# Reading a Nanobody Interface One Mutation at a Time

The target is a helix-hairpin-helix domain-containing protein from Methanosarcinales, and the binder is a nanobody of 121 residues. The structures and effects described here come from computation, not measurement, and real binding may differ.

Target sequence: MNKMRFDVKCVKECLAKNKIVYTVRTWEGYTALSNVEVEGIGPCTKKRLMRVTGKEDLTKYLSLSGFGSLDDWWSKIRSFGACSGWLFEVRVIPVYSFSLPERFL

Starting design: QVQLQESGGGLVQAGGSLRLSCAASGRSFILVYLGWYRQAPGKERELVATIDRDGSTDYADSVRGRFTIARDNAKNTVYLQMNSLNPEDTAVYYCNALFINLKTRKPSWYWGQGTQVTVSS

Here is the predicted structure of the unmutated complex.
């Protein structure tokens, strides 16, 4: 299982709290759909949604990005030296749920 | 121990259909999440369809609308219905599943051995 790292604290916190986050990665090579492990959170699905070439592409994803404004999100993306990238949805896989069936114990 | 067994692969004409099965066997486990991967020669393995414990599904764009993943909890089996097949779908298809061990309560990933799908023009 490939590990996925979140260096931006607010993005990782969004994933942990909401079980979903929208995040931009600026390099090529991500597959369209994969499973990743996030340290401290667990297994997640990672889905490539769209190519991002401008700030306006991110408007509808802002509320689950971990950023408080589109300008802050875009500025952070630009700080990595890029003006484009791929938008990903990362969703926590719900591993634990209700009580376990007695016959499995 | 959990084991995964794929079946249903084969040779099919373009435009045709196949149904793959991934049957899980073993004791004291819950199937949490399953994905179908495929790998064509010389290409990276890609995840094409997923289903979680609640029955929620997701698909790679290249197969959306043509492939359907479904779960039969009574048989502990997950199916991949593949319709409107084209030569680009030719690959070895693998199931990969996340199980939780009911005794230890720890999750573990398991791979099937793969089944070949060949779509001829």
């Amino acid at each position: 299982m490939n590990k996925m790292r979140f260096d931006v604290k607010c993005v990782k916190e969004c994933l942990a709290k909401n079980k979903i986050v929208y995040t931009v990665r600026t390099w090529e090579g991500y597959t369209a759909l994969s499973n990743v492990e996030v340290e401290g959170i667990g297994p997640c699905t990672k889905k490539r949604l769209m190519r991002v070439t401008g700030k306006e592409d991110l408007t509808k994803y802002l509320s689950l990005s971990g950023f408080g404004s589109l300008d802050d999100w875009w500025s952070k993306i630009r700080s990595f030296g890029a003006c484009s990238g791929w938008l990903f949805e990362v969703r926590v896989i719900p591993v634990y749920s209700f009580s376990l069936p007695e016959r499995f114990l | 121990q959990v084991q995964l067994q794929e079946s249903g692969g084969g040779l099919v004409q373009a435009g045709g259909s196949l149904r793959l099965s991934c049957a899980a066997s073993g004791r004291s486990f819950i199937l949490v999440y399953l994905g179908w991967y495929r790998q064509a020669p010389g290409k990276e393995r890609e995840l094409v369809a997923t289903i979680d414990r609640d029955g929620s599904t997701d698909y790679a764009d290249s197969v959306r609308g043509r492939f359907t993943i479904a779960r039969d909890n009574a048989k502990n089996t997950v199916y991949l219905q593949m319709n409107s097949l084209n030569p680009e779908d030719t690959a070895v298809y693998y199931c990969n599943a996340l199980f939780i061990n009911l005794k230890t309560r720890k999750p573990s990933w398991y791979w099937g051995q793969g089944t070949q799908v060949t779509v001829s023009s």

Residues are numbered sequentially along each chain, so binder numbers may differ from standard antibody schemes.

In the starting design, the nanobody sits across two kinds of surface. One is a set of target strands, where binder Leu47 rests against target Leu33 and Ser34, and binder Asp58 forms a salt bridge with target Lys47, though target Glu89 lies close by with the same negative charge. Binder Tyr33 spans target Asn35, Thr45 and Ile93, and binder Tyr37 also hydrogen-bonds to Asn35.

The other surface is a run of target loops rich in nonpolar and aromatic residues. Here the binder's third loop, CDR3, does much of the work: Ile100 meets target Val95 and Tyr96, Leu102 meets Phe104, Pro107 meets Val95, and Trp109 covers Met1, Asn35 and Ile93. Binder Arg105 lies against target Leu100, while its backbone hydrogen-bonds to Tyr96. From CDR2, binder Arg53 hydrogen-bonds to target Ser97.

This starting design is the first incumbent. Each new design is compared with the incumbent of the moment, and replaces it only if it is predicted to be better.

## D58E + P107L

Binder Asp58, in CDR2, holds the salt bridge to target Lys47. Binder Pro107, in CDR3, touches target Val95. What happens if the acid grows longer and the proline becomes leucine?

Prediction: affinity is expected to stay about the same, and the incumbent is kept. Glu58 preserves the salt bridge and adds contact with target Leu33, but still sits near Glu89. Leu107 keeps Val95 and reaches Pro43. A likely reason for the small effect is that both mutations preserve the original chemistry, charge in one case and a nonpolar surface in the other.

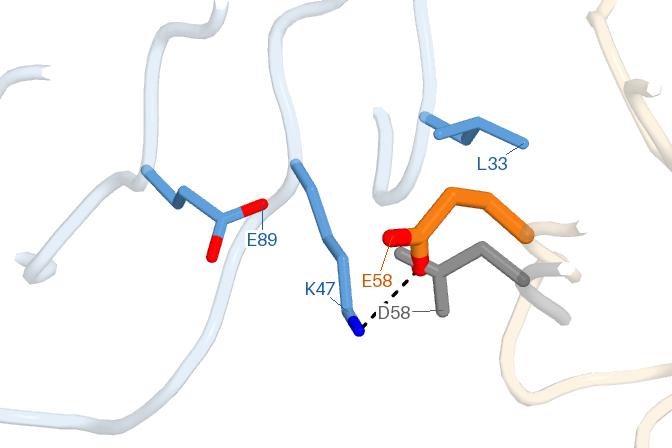
Close-up of D58E, with the old side chain in gray, the new one in orange, and target residues Leu33, Lys47 and Glu89 in blue. In every panel, a dashed line is a polar contact in that particular model; the discussion ignores those that don't recur across predictions.

## L102S + W109F

Both positions are in CDR3. Binder Leu102 rests on target Phe104, and binder Trp109 spans Met1, Asn35 and Ile93. How does the interface respond to a small polar serine and a smaller aromatic ring?

Prediction: the modelled interface deteriorates, so the incumbent stays. The model does not settle on a trustworthy placement for this design, which leaves no new contacts to interpret. The loss may reflect reduced nonpolar surface at both positions, but the pair cannot show which mutation matters more.

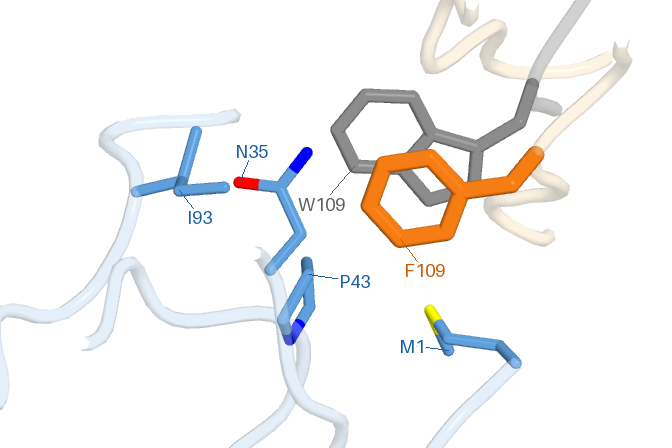
Close-up of W109F, with target residues Met1, Asn35, Pro43 and Ile93.

## L102M + R105V

Leu102 is again the binder's contact with target Phe104. Its neighbor Arg105 lies against Leu100 and uses its backbone to hydrogen-bond to Tyr96. Does the loop need these particular side chains?

Prediction: little or no change in affinity is expected, and the incumbent remains. Met102 has no lasting contact with the target. Val105 now touches Tyr96 and keeps the hydrogen bond there, as it can, because the backbone makes it. The whole binder also shifts, with binder Arg71 gaining a salt bridge to target Glu102 and binder Asn76 meeting Leu105. These gains may offset what is lost.

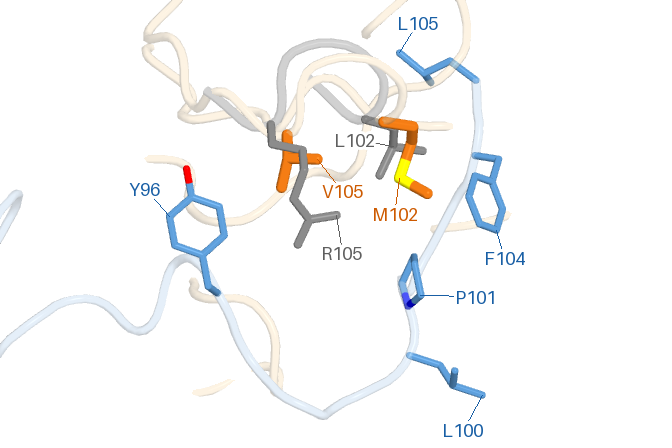
Close-up of R105V and L102M, with target residues Tyr96, Leu100, Pro101, Phe104 and Leu105.

## I30F

Binder Ile30, in CDR1, only grazes target Leu100. Would a large aromatic side chain find more to hold?

Prediction: affinity is expected to be nearly unchanged, and the incumbent holds its place. Phe30 does gain contact with target Phe98, but binder Tyr33 no longer rests against Asn35, although its other contacts persist. The new aromatic contact is perhaps balanced by that loss.

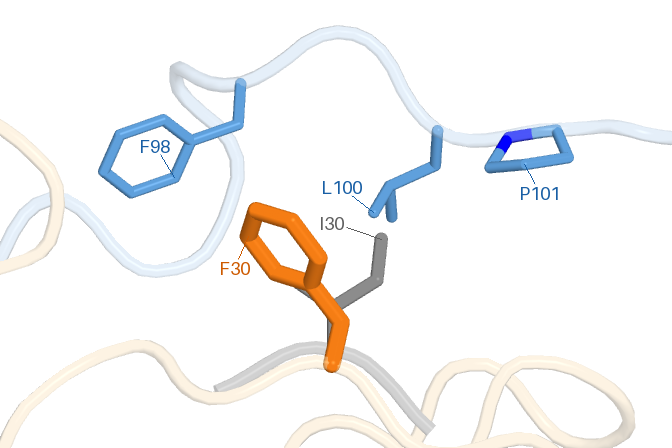
Close-up of I30F, with target residues Phe98, Leu100 and Pro101.

## Y33K

Binder Tyr33, in CDR1, hydrogen-bonds to target Asn35 and also covers Thr45 and Ile93. Can a flexible, positively charged lysine stand in for the ring?

Prediction: affinity is expected to hold roughly level, without displacing the incumbent. Lys33 hydrogen-bonds to target Thr45 and still touches Ile93. Elsewhere, binder Asp61 gains a salt bridge with target Arg48 and binder Leu98 meets Ile93, while the backbone hydrogen bond from Arg105 to Tyr96 disappears. Gains and losses appear to cancel.

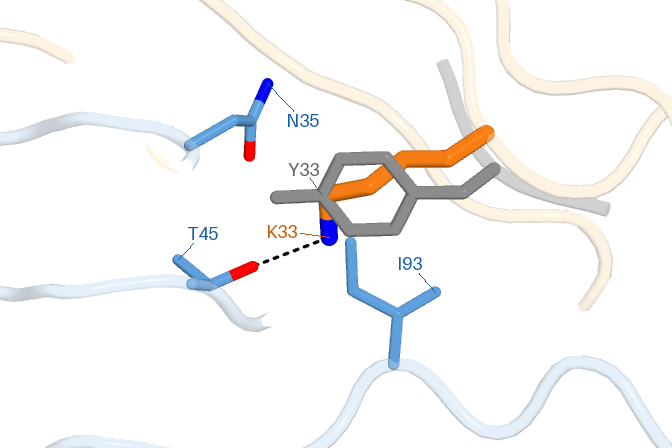
Close-up of Y33K, with target residues Asn35, Thr45 and Ile93.

## Y33V

The same tyrosine, with the same contacts, now becomes a small nonpolar residue that cannot hydrogen-bond through its side chain. How much does the interface depend on the original?

Prediction: again, no clear change in affinity is expected, and the incumbent is retained. Val33 keeps only the contact with target Ile93, and the hydrogen bond from binder Tyr37 to Asn35 is lost too. The contacts alone do not explain why so little changes, though the result suggests that Tyr33 contributes less than its many contacts imply.

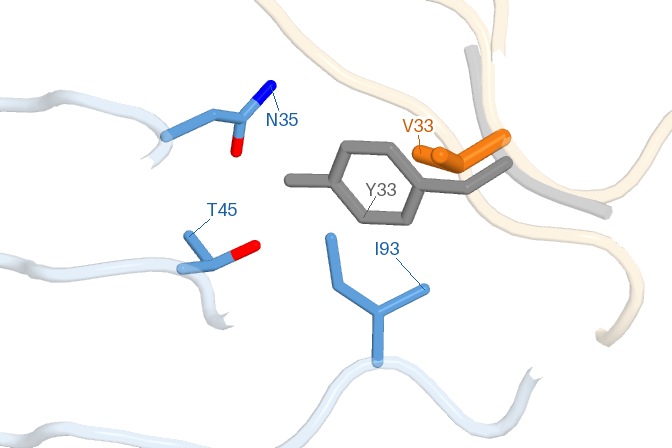
Close-up of Y33V, with target residues Asn35, Thr45 and Ile93.

## S28W + I30L

Both positions are in CDR1. Binder Ser28 has no lasting contact with the target, and Ile30 only grazes Leu100. What do a large aromatic residue and a reshaped nonpolar one bring?

Prediction: affinity is expected to be much the same, so the incumbent continues. Trp28 reaches target Phe104, while Leu30 loses its slight hold on the target. One aromatic contact gained near the edge of the interface may simply be too little to shift the balance.

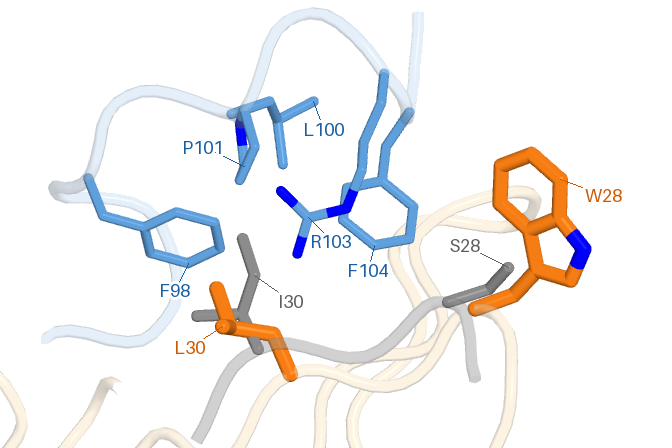
Close-up of I30L and S28W, with target residues Phe98, Leu100, Pro101, Arg103 and Phe104.

## I100F

Binder Ile100, in CDR3, lies against target Val95 and Tyr96. What if this branched nonpolar side chain becomes an aromatic ring?

Prediction: the mutation is expected to enhance affinity, and this design becomes the new incumbent. Phe100 stays with target Tyr96 and reaches Phe98, giving up Val95. Nearby, binder Ser28 now meets Phe104, Tyr33 hydrogen-bonds to Thr45, and Asp61 pairs with Arg48. The likely reason is that a larger aromatic side chain suits a patch containing two aromatic target residues.

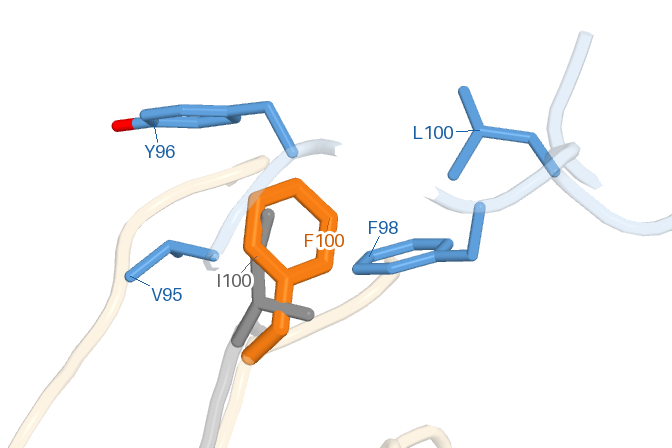
Close-up of I100F, with target residues Val95, Tyr96, Phe98 and Leu100.

## V32I + Y33N

With Phe100 in place, attention returns to CDR1. Binder Val32 touches target Val95, and Tyr33 hydrogen-bonds to Asn35 and Thr45 while resting on Asn35 and Ile93. What follows from a slightly larger nonpolar residue beside a smaller polar one?

Prediction: predicted affinity increases, and both mutations are carried forward in a new incumbent. Ile32 keeps Val95 and adds target Phe98. Asn33 retains only Ile93, while binder Asp52 now meets Pro94. The extra nonpolar reach of Ile32 is a plausible contributor, but the pair does not separate its effect from that of Asn33.

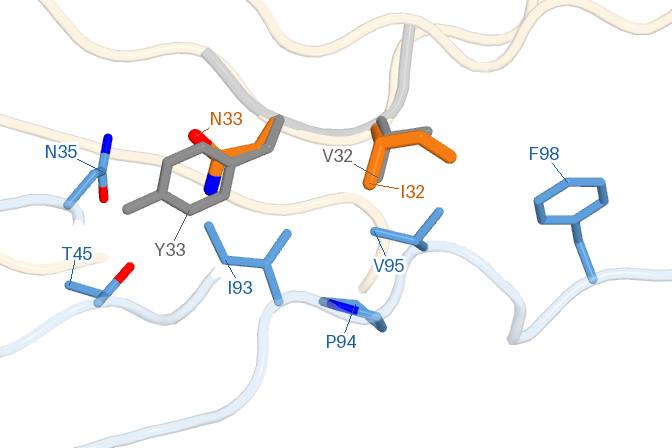
Close-up of V32I and Y33N, with target residues Asn35, Thr45, Ile93, Pro94, Val95 and Phe98.

## I30L + I32V

In the current incumbent, binder Ile30 rests against target Phe98, and Ile32 bridges Val95 and Phe98. Can these two nonpolar residues be exchanged for close relatives?

Prediction: affinity is expected to fall sharply, so neither mutation is kept. Leu30 loses its lasting contact, and Val32 keeps Val95 but not Phe98. Binder Phe100 also leaves Tyr96, and both Ser28 and Leu102 leave Phe104. Reduced nonpolar contact around target Phe98 probably contributes, with the two mutations sharing responsibility.

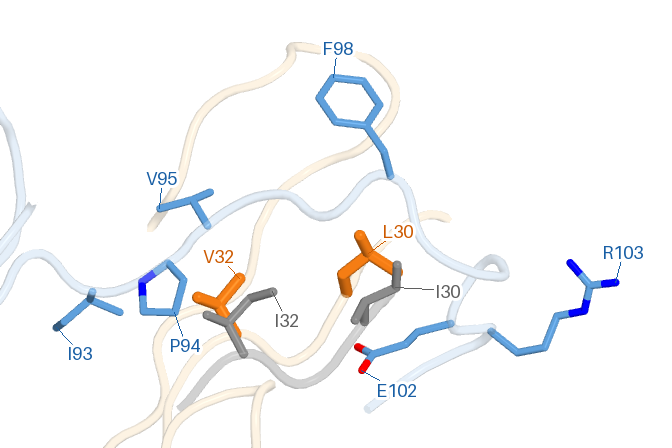
Close-up of I32V and I30L, with target residues Ile93, Pro94, Val95, Phe98, Glu102 and Arg103.

## I30L + F100I

Ile30 still rests on target Phe98, while binder Phe100 now spans Val95, Tyr96 and Phe98. What happens when leucine replaces the first and isoleucine returns at the second?

Prediction: the modelled interface deteriorates, and the incumbent is unchanged. Leu30 has only a faint contact with target Phe98, and Ile100 a faint one with Val95. Binder Ile32 loses Phe98 as well, and Ser28 and Leu102 lose Phe104. Loss of the aromatic side chain at position 100 is a reasonable suspect, though Leu30 may share the blame.

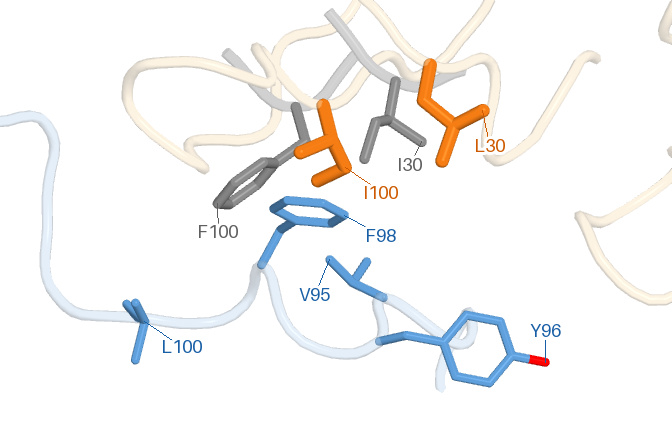
Close-up of F100I and I30L, with target residues Val95, Tyr96, Phe98 and Leu100.

## N33Y + L102W

Binder Asn33 touches only target Ile93, and Leu102 sits on Phe104. Is there room to gain by placing large aromatic residues at both positions?

Prediction: a large reduction in affinity is expected, and the incumbent stays. Yet Tyr33 recovers its hydrogen bond to target Asn35 and its contacts with Asn35, Thr45 and Ile93, and Trp102 still meets Phe104. Losses elsewhere include the contacts of binder Ser28 and Lys103 with Phe104. The contacts do not account for so large a drop, nor does the pair reveal which mutation causes it.

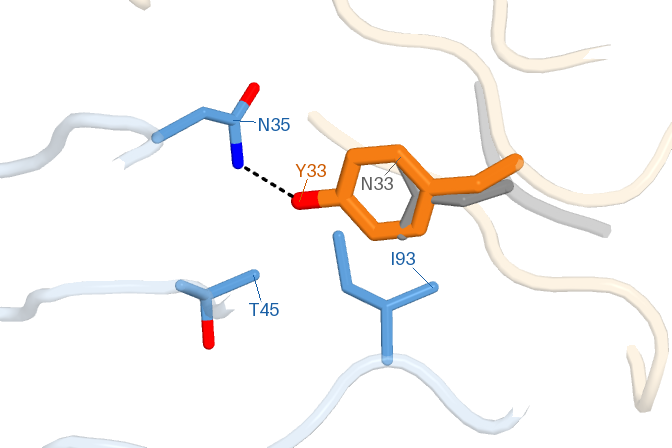
Close-up of N33Y, with target residues Asn35, Thr45 and Ile93.

## L98P

Binder Leu98, in CDR3, lies at the margin of target Pro43, Ile93 and Val95, with only light contact. What does a rigid proline do here?

Prediction: affinity is expected to drop severely, leaving the incumbent in place. Pro98 actually makes firmer contact with all three target residues, but the binder shifts as a whole. Ser28 loses Phe104, Ile30 loses Phe98, and Ile32 exchanges Val95 for Tyr96. Proline restricts the backbone, so it may disturb the loop more than its own contacts can repay.

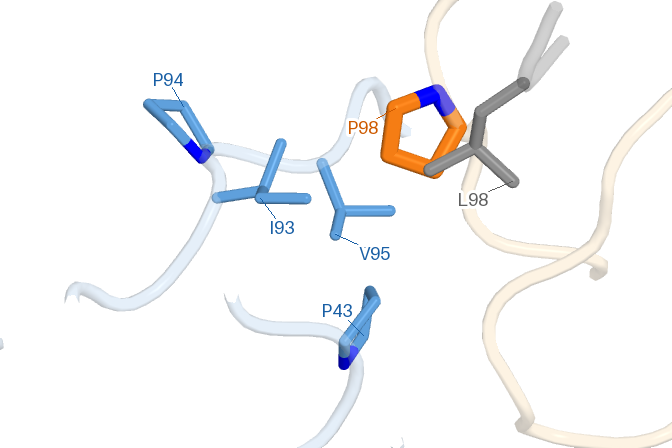
Close-up of L98P, with target residues Pro43, Ile93, Pro94 and Val95.

## N33D + F100G

Asn33 meets target Ile93, and binder Phe100 covers Val95, Tyr96 and Phe98. How does the interface fare with a negative charge at one position and no side chain beyond hydrogen at the other?

Prediction: predicted affinity decreases greatly, and the incumbent survives. No reliable placement emerges, so new contacts cannot be described. Removing the aromatic side chain at position 100 probably hurts, but the contribution of Asp33 remains unresolved.

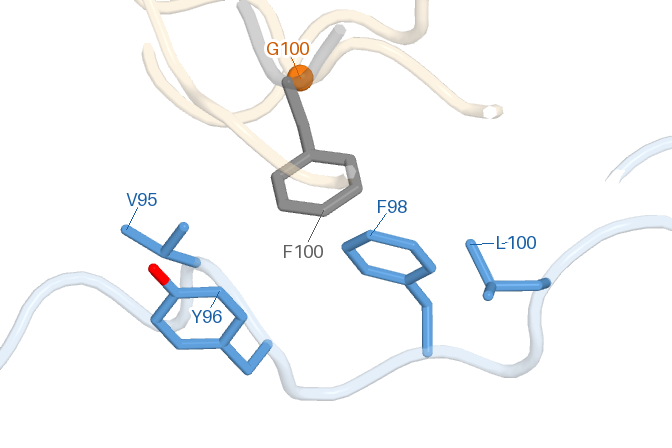
Close-up of F100G, with the variant laid onto the earlier design's pose, and target residues Val95, Tyr96, Phe98 and Leu100.

## F100I + K103R

Binder Phe100 is tested again, this time alongside Lys103, a CDR3 neighbor that lies against target Phe104. Does keeping the positive charge at 103 help the loop tolerate isoleucine at 100?

Prediction: the paired mutations are expected to reduce affinity, and the incumbent is kept. Ile100 retains only target Tyr96, and Arg103 has no lasting contact. The side chain of binder Arg105 also loses its hydrogen bond to the backbone of Phe104, though its own backbone regains one to Tyr96. The smaller, nonaromatic residue at 100 may again be part of the problem.

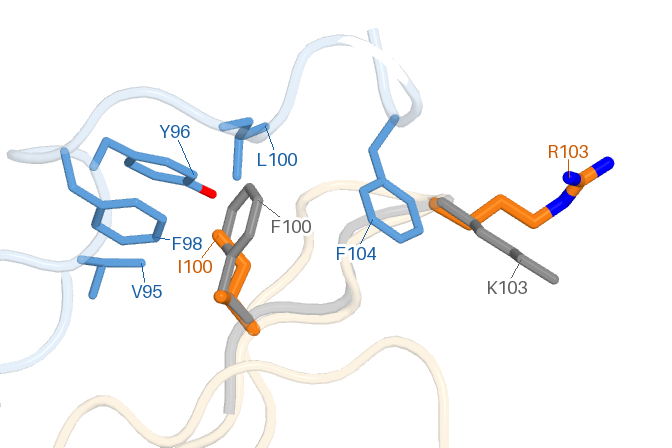
Close-up of F100I and K103R, with target residues Val95, Tyr96, Phe98, Leu100 and Phe104.

## I30V + I32F

Binder Ile30 and Ile32 both contact target Phe98, and Ile32 also touches Val95. What if one shrinks while the other becomes aromatic?

Prediction: the modelled interface deteriorates badly, so both isoleucines remain. The model gives no dependable placement, and therefore no contacts that could explain the result. A change in size at both neighboring positions may disrupt the fit, but their separate effects are unknown.

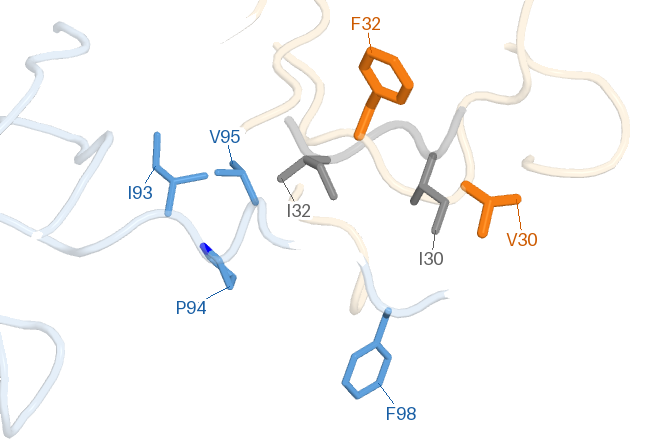
Close-up of I32F and I30V, with target residues Ile93, Pro94, Val95 and Phe98.

## D52N

Binder Asp52, in CDR2, rests against target Pro94. What changes when its negative charge is removed but its size is nearly preserved?

Prediction: this mutation is expected to enhance affinity, and the design becomes the incumbent. Asn52 makes only light contact with target Ile93 and Pro94, and binder Arg53 loses its contact with Phe98, so contact alone does not explain the gain. One possible reason is that a neutral side chain is easier to place beside these nonpolar residues than a charged one.

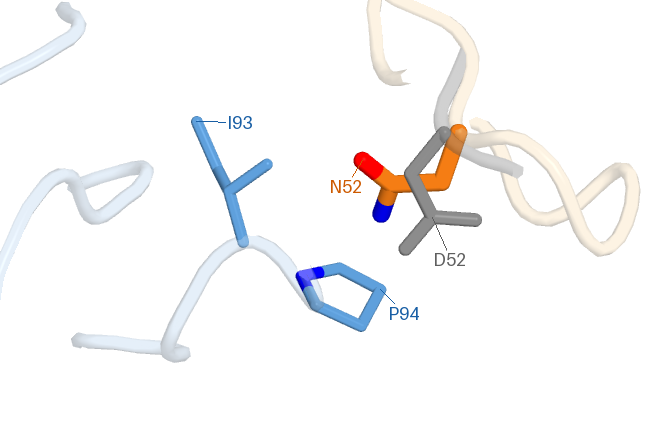
Close-up of D52N, with target residues Ile93 and Pro94.

## R53L

Binder Arg53, next door in CDR2, now has only light contact with target Ser97 and Phe98. Would a nonpolar leucine make better use of the position?

Prediction: affinity is expected to decrease, and the incumbent is retained. Leu53 does gain firmer contact with target Phe98. However, Ser28 loses Phe104, and Arg105 loses both Leu100 and its side-chain hydrogen bond to the backbone of Phe104. The local gain may not make up for losing arginine's charge and polarity together with these other contacts.

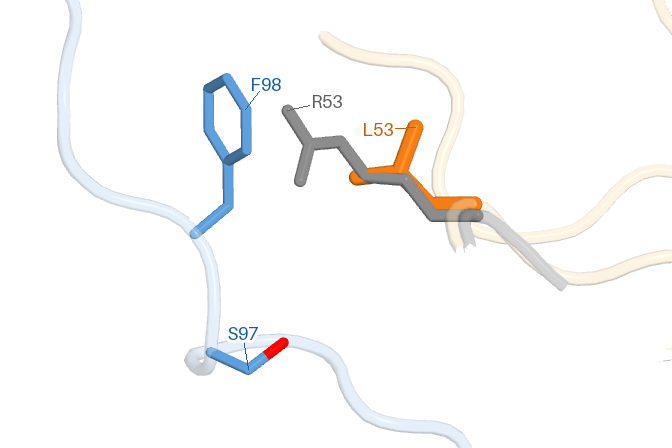
Close-up of R53L, with target residues Ser97 and Phe98.

## The final design

The best design overall carries V32I + Y33N + D52N + I100F. It is predicted to be far better than the starting design, with moderate confidence in its modelled interface.

Final design: QVQLQESGGGLVQAGGSLRLSCAASGRSFILINLGWYRQAPGKERELVATINRDGSTDYADSVRGRFTIARDNAKNTVYLQMNSLNPEDTAVYYCNALFFNLKTRKPSWYWGQGTQVTVSS

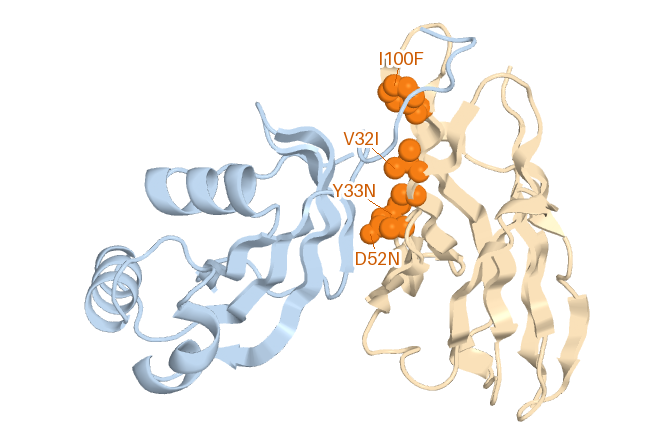
The whole final complex, with the target in pale blue, the binder in pale orange, and the side chains that differ from the start shown as orange spheres.

## What this target wants from a binder

The predictions favor an aromatic side chain at binder position 100, facing target Tyr96 and Phe98. This is the best-supported lesson: I100F helps on its own, and every later design that removes Phe100 fares worse, although always with a second mutation present.

Around it, the predictions favor nonpolar residues in CDR1. Isoleucine at 30 and 32 meets target Phe98, and Ile32 also meets Val95. Their separate value is uncertain, because changes to them in the later incumbents always come in pairs. Position 33 looks tolerant early on, where lysine and valine each change little. Asparagine belongs to a successful pair, but that does not prove it is the best choice.

In CDR2, a neutral asparagine at 52 is favored over aspartate beside target Ile93 and Pro94, and arginine at 53 over leucine. An acid at 58 suits target Lys47, with aspartate and glutamate appearing similar in the one paired test. Asp61 offers a matching charge to target Arg48, though it is never varied.

In CDR3, leucine at 98 is strongly favored over proline. Leu102 and Lys103 lie against target Phe104, and Trp109 covers Met1, Asn35 and Ile93. Keeping them is sensible, but their individual importance is not isolated. Arg105 can contribute through both its side chain and its backbone, yet valine there, paired with L102M, changes little.

What the predictions advise against is a rigid proline at 98, loss of the aromatic ring at 100, and casual reshaping of the Ile30 and Ile32 pair. They also caution against judging a mutation by its own contacts: Pro98 and Leu53 both touch the target more firmly than the residues they replace, and both designs are predicted to be worse.